# Mutating an antibody Fv against gluconate 5-dehydrogenase

The starting design was an antibody Fv modelled against a sequence from a Pseudomonadota gluconate 5-dehydrogenase. All complexes here were computer models, and the outcomes drawn from them were predictions, not measurements.

Target: MSALFDLTGKTALVTGSARGLGFAYAEGLAAAGARVILNDIRETLLAESVDALASKGYSAHGAAFDVTSEEAIEKAFAELDAQDIHVDILINNAGIQYRKPMVELELEKLAKSD

Starting design: VH: EVQLQESGPSLVKPSQTLSLTCSVTGDSVSSREWSWIRKFPGNKLEYMGYIDNAGNTLYHPSLKSRISITRDTSKNQYYLQLNSVTTEDTATYYCASNSSLVWGAGTTVTVSS VL: DIVLTQSPATLSVTPGDSVSLSCRASQSVGINLHWYQQKSHESPRLLIKYAKKLNSGIPSRFSGSGSGTDFTLSINSVETEDFGMYFCQQTLTALHTFGGGTKLEIK

Predicted structure:
């Protein structure tokens, strides 16, 4: 993916990404140079999945919050913002009903296939 | 498997520049993020900073006027320079992979006249 | 900066005892906390990644628990080779931070 996908310097959050399609999205974004934040409420599974990406040298971190809870989502984003971590790309893989104008703008389609 | 090894002088005089090399095997130095960490006498660890896969750096604020981290992709190495050292810079210096948390063996540097 | 506070500073035990070491973060680090052992004259040895994941080659008597701000490293039935320093590290922020360490020593 030469000039079309270079996400160096971007931070991506993928909801429900410890396994399955969400993990595949997260790995694709990391391979394009993004810092990825994986999400799942299952903390042990999340640790395994973050480690799988980090072991490949990707910049990967875990955020264990409940994507069905508006309060948990707001708290998670406030905690990231307090640490000066700004999400540029949000992949709403878990199908959550959380809407922010800035977050939706960062969801410009990143549909890829191998 | 990624392996890292530090090299450089074990003794540096005050006011001089400390220069260390990290030799990387098992991966390209341009494909990962790489850090320098030091352990002071008394076992306190300090994360000094890193260089990312695009060549950008970030440094601990207490060091930002004195520190430089660079890399040479043709040699598969990255480097630490620490200017104007004092005896308080005496420590064991480690290179490490920033994401996979693999550490080198460490090299002890004493700053003394 | 996220400050990691380890307690106790020193823990004196007899081989065979089971122990718990604490690491408390000043702000939530989620699961992005790791544990190391360091013996004299050696580089740090990574024990636990991401709060709970045992690193390859580490004996199963080591385990990690916690998330957010409160983390524990447990050693079930301490062996003589386990004495040394233990550190926690957070990797959530771009500049990582380390705890001050716990010294595990023979009673």
């Amino acid at each position: 993916m030469s000039a079309l996908f270079d996400l160096t310097g971007k931070t991506a959050l993928v909801t429900g990404s410890a396994r399955g399609l969400g993990f595949a999205y997260a790995e694709g974004l990391a391979a394009a140079g993004a810092r990825v934040i994986l999400n799942d409420i299952r903390e042990t599974l999340l640790a395994e999945s973050v480690d799988a990406l980090a072991s490949k040298g990707y910049s990967a971190h875990g955020a264990a919050f409940d994507v069905t809870s508006e309060e948990a989502i707001e708290k998670a984003f406030a905690e990231l913002d307090a640490q000066d971590i700004h999400v540029d790309i949000l992949i709403n893989n878990a199908g959550i009903q959380y809407r922010k104008p800035m977050v939706e703008l960062e969801l410009e389609k990143l549909a890829k296939s191998d | 498997e990624v392996q890292l090894q530090e090299s450089g002088p074990s003794l540096v005089k005050p006011s001089q520049t400390l220069s260390l090399t990290c030799s990387v095997t098992g991966d390209s130095v341009s494909s990962r993020e790489w850090s320098w960490i030091r352990k002071f006498p008394g076992n306190k660890l300090e994360y000094m900073g890193y260089i990312d896969n695009a060549g950008n750096t970030l440094y601990h604020p207490s060091l930002k006027s004195r520190i430089s981290i660079t890399r040479d992709t043709s040699k598969n190495q990255y480097y630490l320079q620490l200017n104007s050292v004092t005896t308080e810079d005496t420590a064991t210096y480690y290179c490490a992979s920033n994401s996979s948390l693999v550490w080198g063996a460490g090299t002890t540097v004493t700053v003394s006249s | 900066d996220i400050v990691l506070t380890q307690s106790p500073a020193t823990l004196s035990v007899t081989p065979g005892d089971s122990v718990s070491l604490s690491c408390r973060a000043s702000q939530s680090v989620g699961i992005n906390l790791h544990w190391y052992q360091q013996k004299s004259h050696e580089s740090p040895r990574l024990l636990i990644k991401y709060a709970k994941k045992l690193n390859s080659g580490i004996p199963s008597r080591f385990s990690g628990s916690g998330s957010g701000t409160d983390f524990t490293l447990s050693i079930n039935s301490v062996e003589t080779e386990d004495f040394g320093m233990y550190f926690c590290q957070q990797t959530l922020t771009a500049l990582h931070t380390f705890g001050g360490g716990t010294k595990l020593e023979i009673k």

H: and L: mark the binder's heavy and light chains, and target residues have no prefix. Numbering is sequential along each chain.

The light chain made most of the contacts. CDR-L2 lay along the target helix bearing Glu43, Glu48 and Asp51, while CDR-L1 and CDR-L3 met the strand at His61 and Gly62 and reached toward Gln83. The heavy chain touched the stretch from Ala54 to Tyr58. Each round mutated the parent sequence, meaning the best design so far.

## Round 1: L:Lys53Tyr

Relative to the parent sequence, L:Lys53Tyr was predicted to strongly disfavor complex formation. This CDR-L2 lysine had formed salt bridges with Glu48 and Asp51, whereas tyrosine only packed against them. Either the lost charge or the ring's bulk could have been responsible.

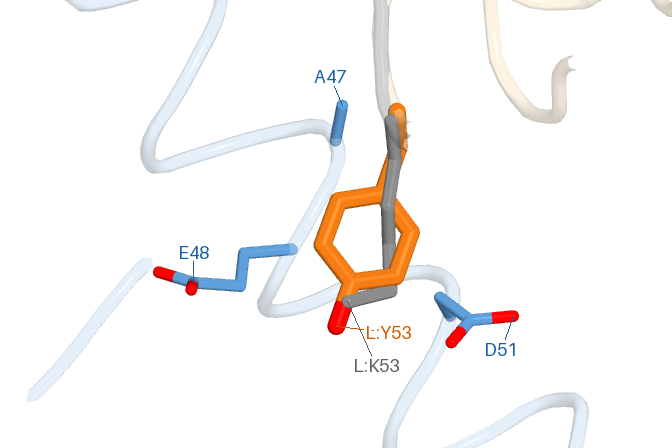
L:Lys53Tyr beside Ala47, Glu48 and Asp51, with the old side chain gray, the new one orange and target residues blue. Each close-up shows one of several predicted models, with close polar atoms joined by dashes; some don't hold up in repeat predictions, and the text doesn't count them.

## Round 2: L:Leu92Met/L:Thr93Asp

In summary, L:Leu92Met/L:Thr93Asp was a predicted setback. In CDR-L3, methionine traded leucine's hydrophobic contact with Ile85 for Gln83, and aspartate only grazed Gln83, where threonine had packed. Either loss may have mattered.

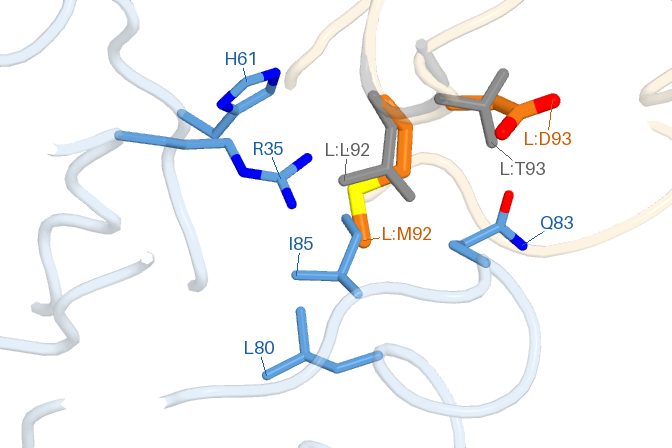
L:Leu92Met/L:Thr93Asp with His61, Gln83 and Ile85.

## Round 3: H:Ser99Asn

The short version for H:Ser99Asn was much worse predicted binding. The CDR-H3 serine had nestled against Ala54 and Gly57 and hydrogen-bonded to the Tyr58 backbone. Asparagine, perhaps too large, hardly reached Ala54. The pose shifted, bringing H:Glu33 onto Ser59 but costing light-chain contacts with Gln83 and Leu46.

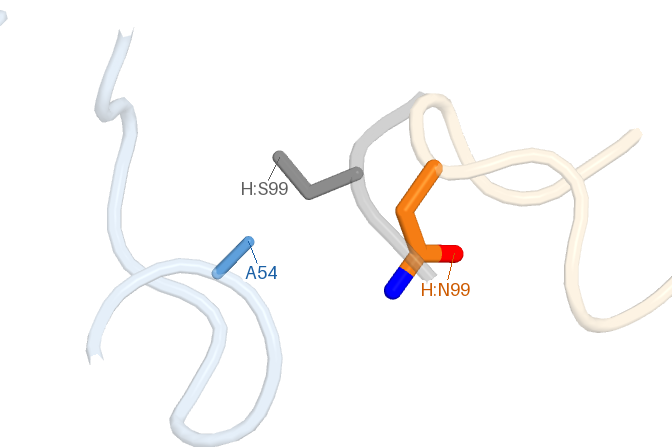
H:Ser99Asn near Ala54, with the old binder overlaid on the new pose.

## Round 4: H:Asn53Leu/L:Ser28His

With H:Asn53Leu/L:Ser28His, the modelled complex strengthened. The CDR-L1 histidine still packed on Glu79 and added a backbone hydrogen bond to Gln83. Neither residue at H:53 in CDR-H2 held a steady contact, although neighboring H:Ala54 now met Thr8. The mutations could not be credited separately, and both entered the parent sequence.

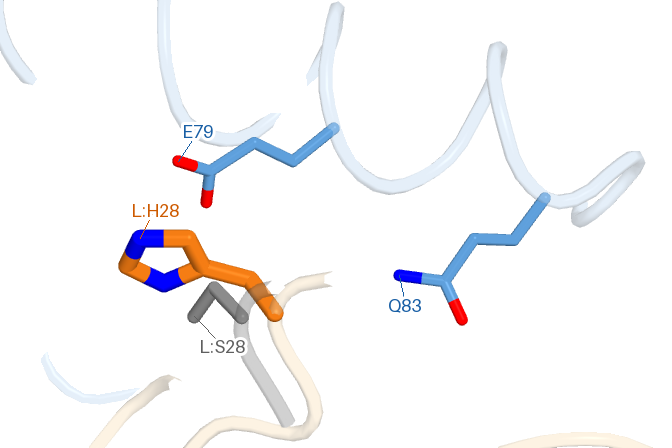
L:Ser28His with Glu79 and Gln83.

## Round 5: L:Asn32His

Compared with the parent sequence, L:Asn32His seemed to weigh heavily against complex formation in the model. The CDR-L1 asparagine had packed on His61 and hydrogen-bonded to the Gly62 backbone. With histidine, the binder could not be placed reliably, suggesting that a ring could not stand in for the small amide.

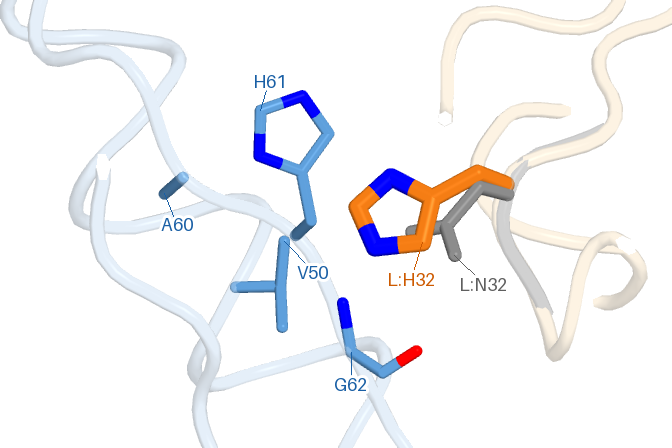
L:Asn32His overlaid on the parent's pose, near Val50, His61 and Gly62.

## Round 6: H:Leu53Gln/L:Lys53Leu

H:Leu53Gln/L:Lys53Leu amounted to a neutral change in the prediction and was not kept. The glutamine brushed Gly57, and H:Ala54 left Thr8. The new leucine retained packing on Ala47, Glu48 and Asp51 without the salt bridge, while L:Lys52 gained Thr44. Unless other changes compensated, this suggested that shape mattered more than charge at L:53.

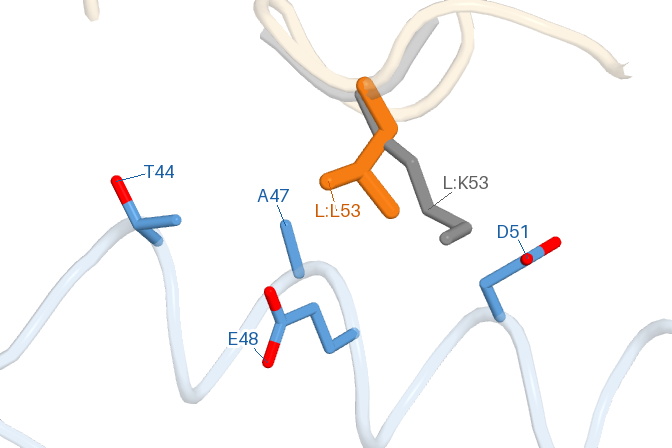
L:Lys53Leu with Thr44, Ala47, Glu48 and Asp51.

## Round 7: L:Asn32Leu

In short, L:Asn32Leu was expected to bind far worse. Leucine resembles asparagine in size, but its side chain cannot hydrogen-bond to the Gly62 backbone. Again no dependable pose emerged, which pointed to a need for the amide itself.

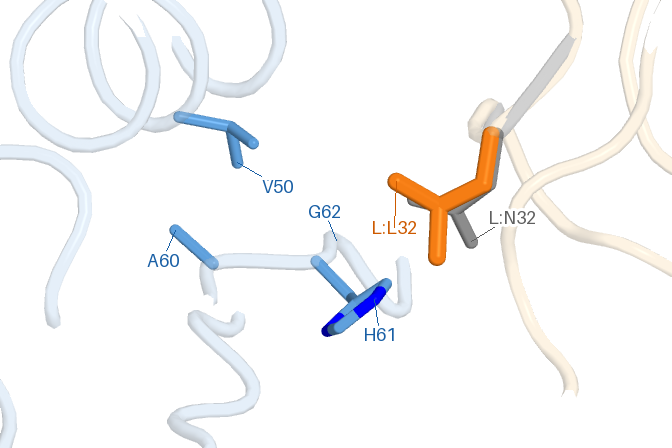
L:Asn32Leu overlaid on the parent's pose, near Val50, His61 and Gly62.

## Round 8: H:Ser99Arg/L:Asn32Ile

Owing to H:Ser99Arg/L:Asn32Ile, the predicted complex weakened sharply. The binder sat differently, with arginine keeping only Ala54 and isoleucine lying against Ala47. The hydrogen bonds to the Tyr58 and Gly62 backbones were gone, and either mutation could have driven the result.

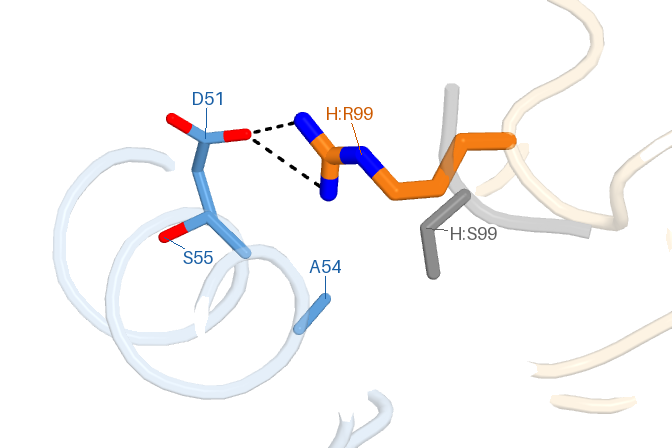
H:Ser99Arg near Asp51, Ala54 and Ser55, with the old binder overlaid on the new pose.

## Round 9: L:Ile31Val

Against the parent sequence, L:Ile31Val appeared to make complex formation much less favorable in the model. The CDR-L1 isoleucine had packed between the helix (Glu43, Leu46, Ala47) and Gly62. Valine, one carbon shorter, lost only Ala47, so the size of the penalty hinted at a need for a very close fit.

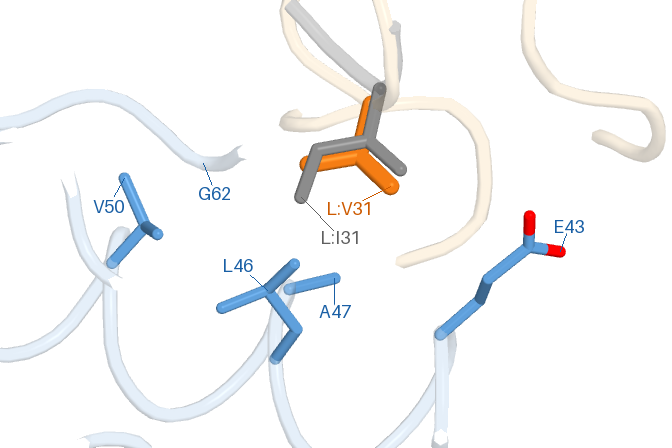
L:Ile31Val among Glu43, Leu46, Ala47, Val50 and Gly62.

## Round 10: L:Thr91Val

Overall, L:Thr91Val was a predicted improvement and joined the parent sequence. Replacing a hydroxyl with a methyl preserved this CDR-L3 residue's backbone hydrogen bond to His61. L:Leu92 gained a backbone hydrogen bond to Arg35 and H:Leu101 met Ala54, while H:Ser99 lost Gly57 and Tyr58 and H:Ser100 lost Ser55. The benefit was probably indirect, through a resettling of the loops.

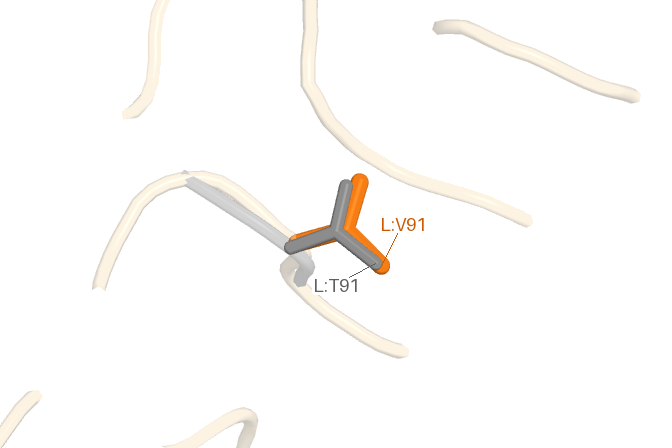
L:Thr91Val, with no target residue near enough to be drawn.

## Round 11: L:Val91Ala/L:Thr93Pro

The short version for L:Val91Ala/L:Thr93Pro was a steep drop in predicted binding. Alanine lost the hydrogen bond to His61, and proline moved from Gln83 to Arg35, His61 and Ile85. L:Leu92 picked up Gln83, but L:Ile2 and L:Gln27 left it, and L:Ile31 left Gly62. Together, the mutations may have distorted CDR-L3.

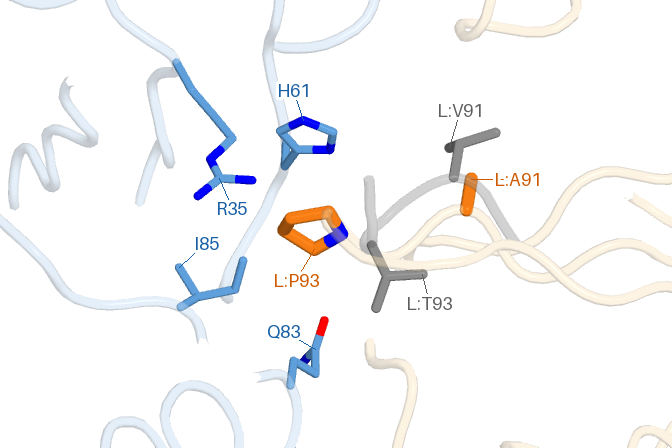
L:Val91Ala/L:Thr93Pro with Arg35, His61, Gln83 and Ile85.

## Round 12: L:Leu92Phe

With L:Leu92Phe, the modelled complex held about as well as before. Phenylalanine kept the Arg35 backbone bond and Ile85 packing and also reached His61 and Leu80. The site apparently had room for a larger hydrophobic group without rewarding it, and leucine stayed.

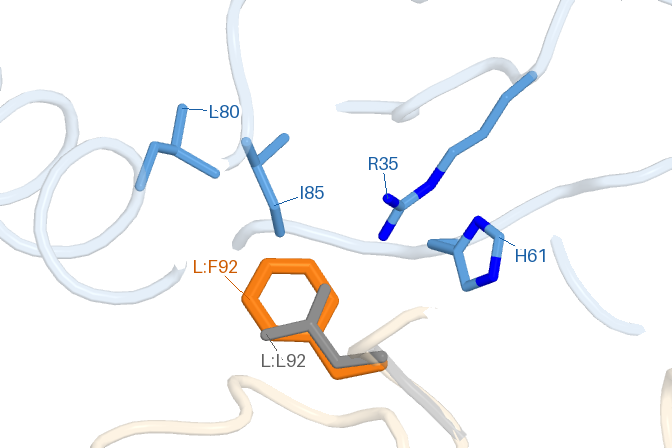
L:Leu92Phe with Arg35, His61, Leu80 and Ile85.

## Round 13: L:Asn32Met/L:Leu92Met

Relative to the parent sequence, L:Asn32Met/L:Leu92Met was computed to disfavor the complex severely. No trustworthy pose was found, so neither methionine could be assigned contacts. Losing the amide at Gly62 plausibly sufficed, although L:Met92 may have contributed.

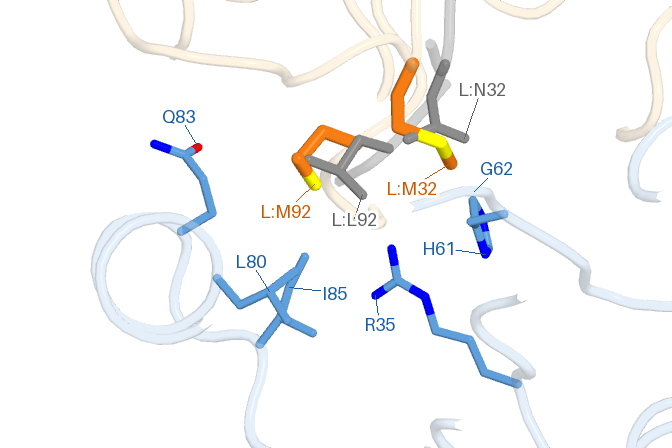
L:Asn32Met/L:Leu92Met overlaid on the parent's pose, near Arg35, His61, Gly62 and Ile85.

## Round 14: L:Asn32Ala/L:Val91Gly

In summary, L:Asn32Ala/L:Val91Gly was a major predicted setback. The binder took another pose, in which alanine just brushed Ala47 and glycine made no lasting contact. The hydrogen bonds to Gly62 and His61 had vanished, probably freeing the light chain from the strand.

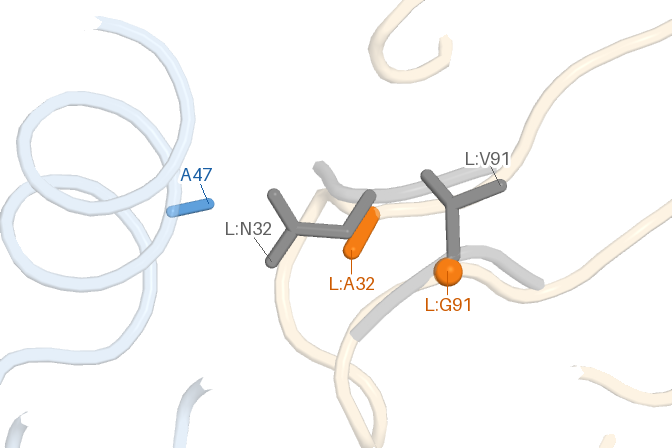
L:Asn32Ala/L:Val91Gly near Ala47, with the old binder overlaid on the new pose.

## Round 15: H:Arg32Gly/L:Lys53Leu

Put briefly, H:Arg32Gly/L:Lys53Leu was expected to bind much worse. Glycine all but lost the CDR-H1 arginine's contact with Gly57, and H:Leu101 and L:Tyr50 came off Ala54. Leucine still covered Glu48 and Asp51 and added Ala47. Its tolerance in round 6 made the glycine the likelier cause, though that was not isolated.

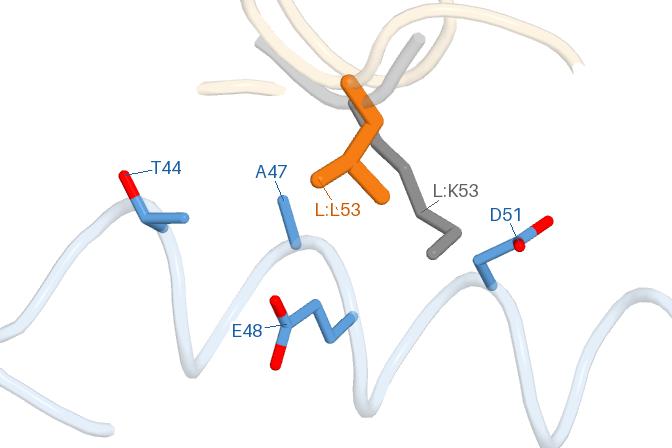
L:Lys53Leu beside Thr44, Ala47, Glu48 and Asp51.

## Round 16: H:Ala54Arg

H:Ala54Arg left the predicted complex about as stable as before and was not kept. The CDR-H2 arginine retained Thr8 and added a salt bridge with Asp6. At the interface's edge, such a pairing may barely repay the cost of shedding water.

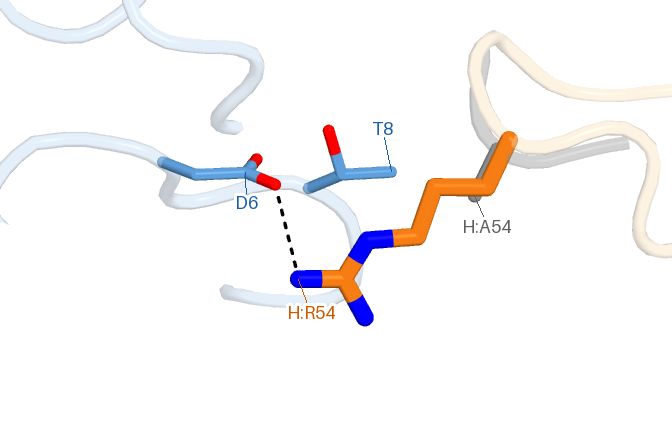
H:Ala54Arg with Asp6 and Thr8.

## Round 17: L:Leu92Glu

Compared with the parent sequence, L:Leu92Glu seemed to disfavor the modelled complex. Glutamate gave up Ile85 and the Arg35 backbone bond for Gln83, which L:Ile2 and L:Gln27 no longer touched. A charged group probably suited the patch around Ile85 poorly.

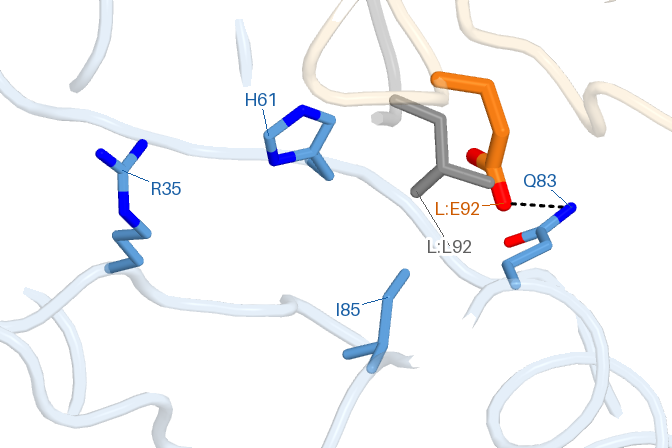
L:Leu92Glu with Arg35, His61, Gln83 and Ile85.

## Round 18: L:Gly30Tyr

In sum, L:Gly30Tyr was a predicted improvement and was kept. This CDR-L1 glycine had made no steady contact. Tyrosine packed on Ala63 and hydrogen-bonded to Glu79 and the Ala76 backbone, apparently filling unused space between strand and helix.

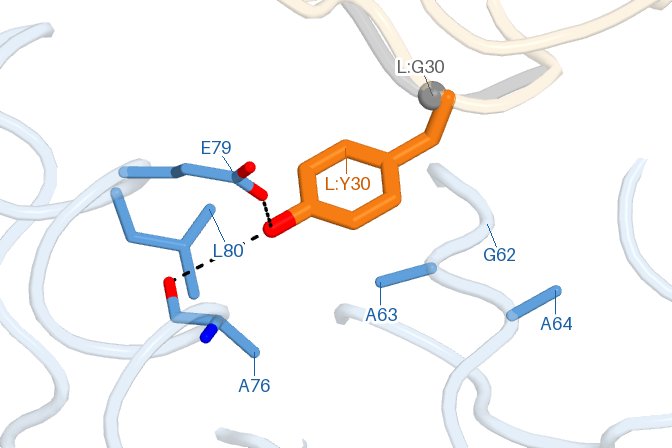
L:Gly30Tyr with Ala63, Ala76, Glu79 and Leu80.

## The best design

The round 18 design was the best overall, carrying H:Asn53Leu/L:Ser28His/L:Gly30Tyr/L:Thr91Val. Its interface was modelled with confidence, with H:Leu53 now against Gly33, and its predicted binding far exceeded that of the start.

Final design: VH: EVQLQESGPSLVKPSQTLSLTCSVTGDSVSSREWSWIRKFPGNKLEYMGYIDLAGNTLYHPSLKSRISITRDTSKNQYYLQLNSVTTEDTATYYCASNSSLVWGAGTTVTVSS VL: DIVLTQSPATLSVTPGDSVSLSCRASQHVYINLHWYQQKSHESPRLLIKYAKKLNSGIPSRFSGSGSGTDFTLSINSVETEDFGMYFCQQVLTALHTFGGGTKLEIK

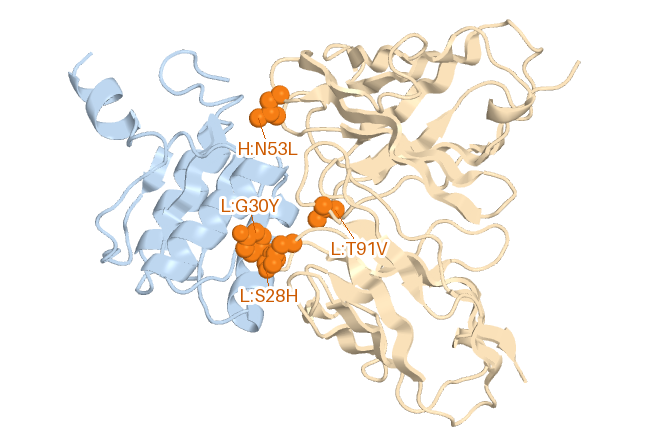
The whole final complex, with the target pale blue, the binder pale orange and side chains differing from the start as orange spheres.

## What the target wants from a binder

The predictions favored a light chain anchored on the strand at His61 and Gly62. That meant asparagine at L:32, the full length of isoleucine at L:31, and valine over threonine at L:91. Tyrosine at L:30 extended the interface to Ala63, Ala76 and Glu79, and histidine at L:28 arrived as part of a favorable pair. At L:92, leucine or phenylalanine suited Ile85.

Along the acidic helix, the best design retained L:Lys49, L:Tyr50, L:Lys52 and L:Lys53, although leucine seemed tolerable at L:53. On the heavy chain, the predictions favored keeping a small serine at H:99 and probably arginine at H:32, while a peripheral salt bridge from H:54 added no clear benefit.

The changes to avoid, by the same predictions, were replacing L:Asn32, shortening L:Ile31, enlarging H:Ser99, and placing tyrosine at L:53 or glutamate at L:92. Smaller residues at L:91 and methionine at L:92 also fared poorly, but were tried only alongside other mutations.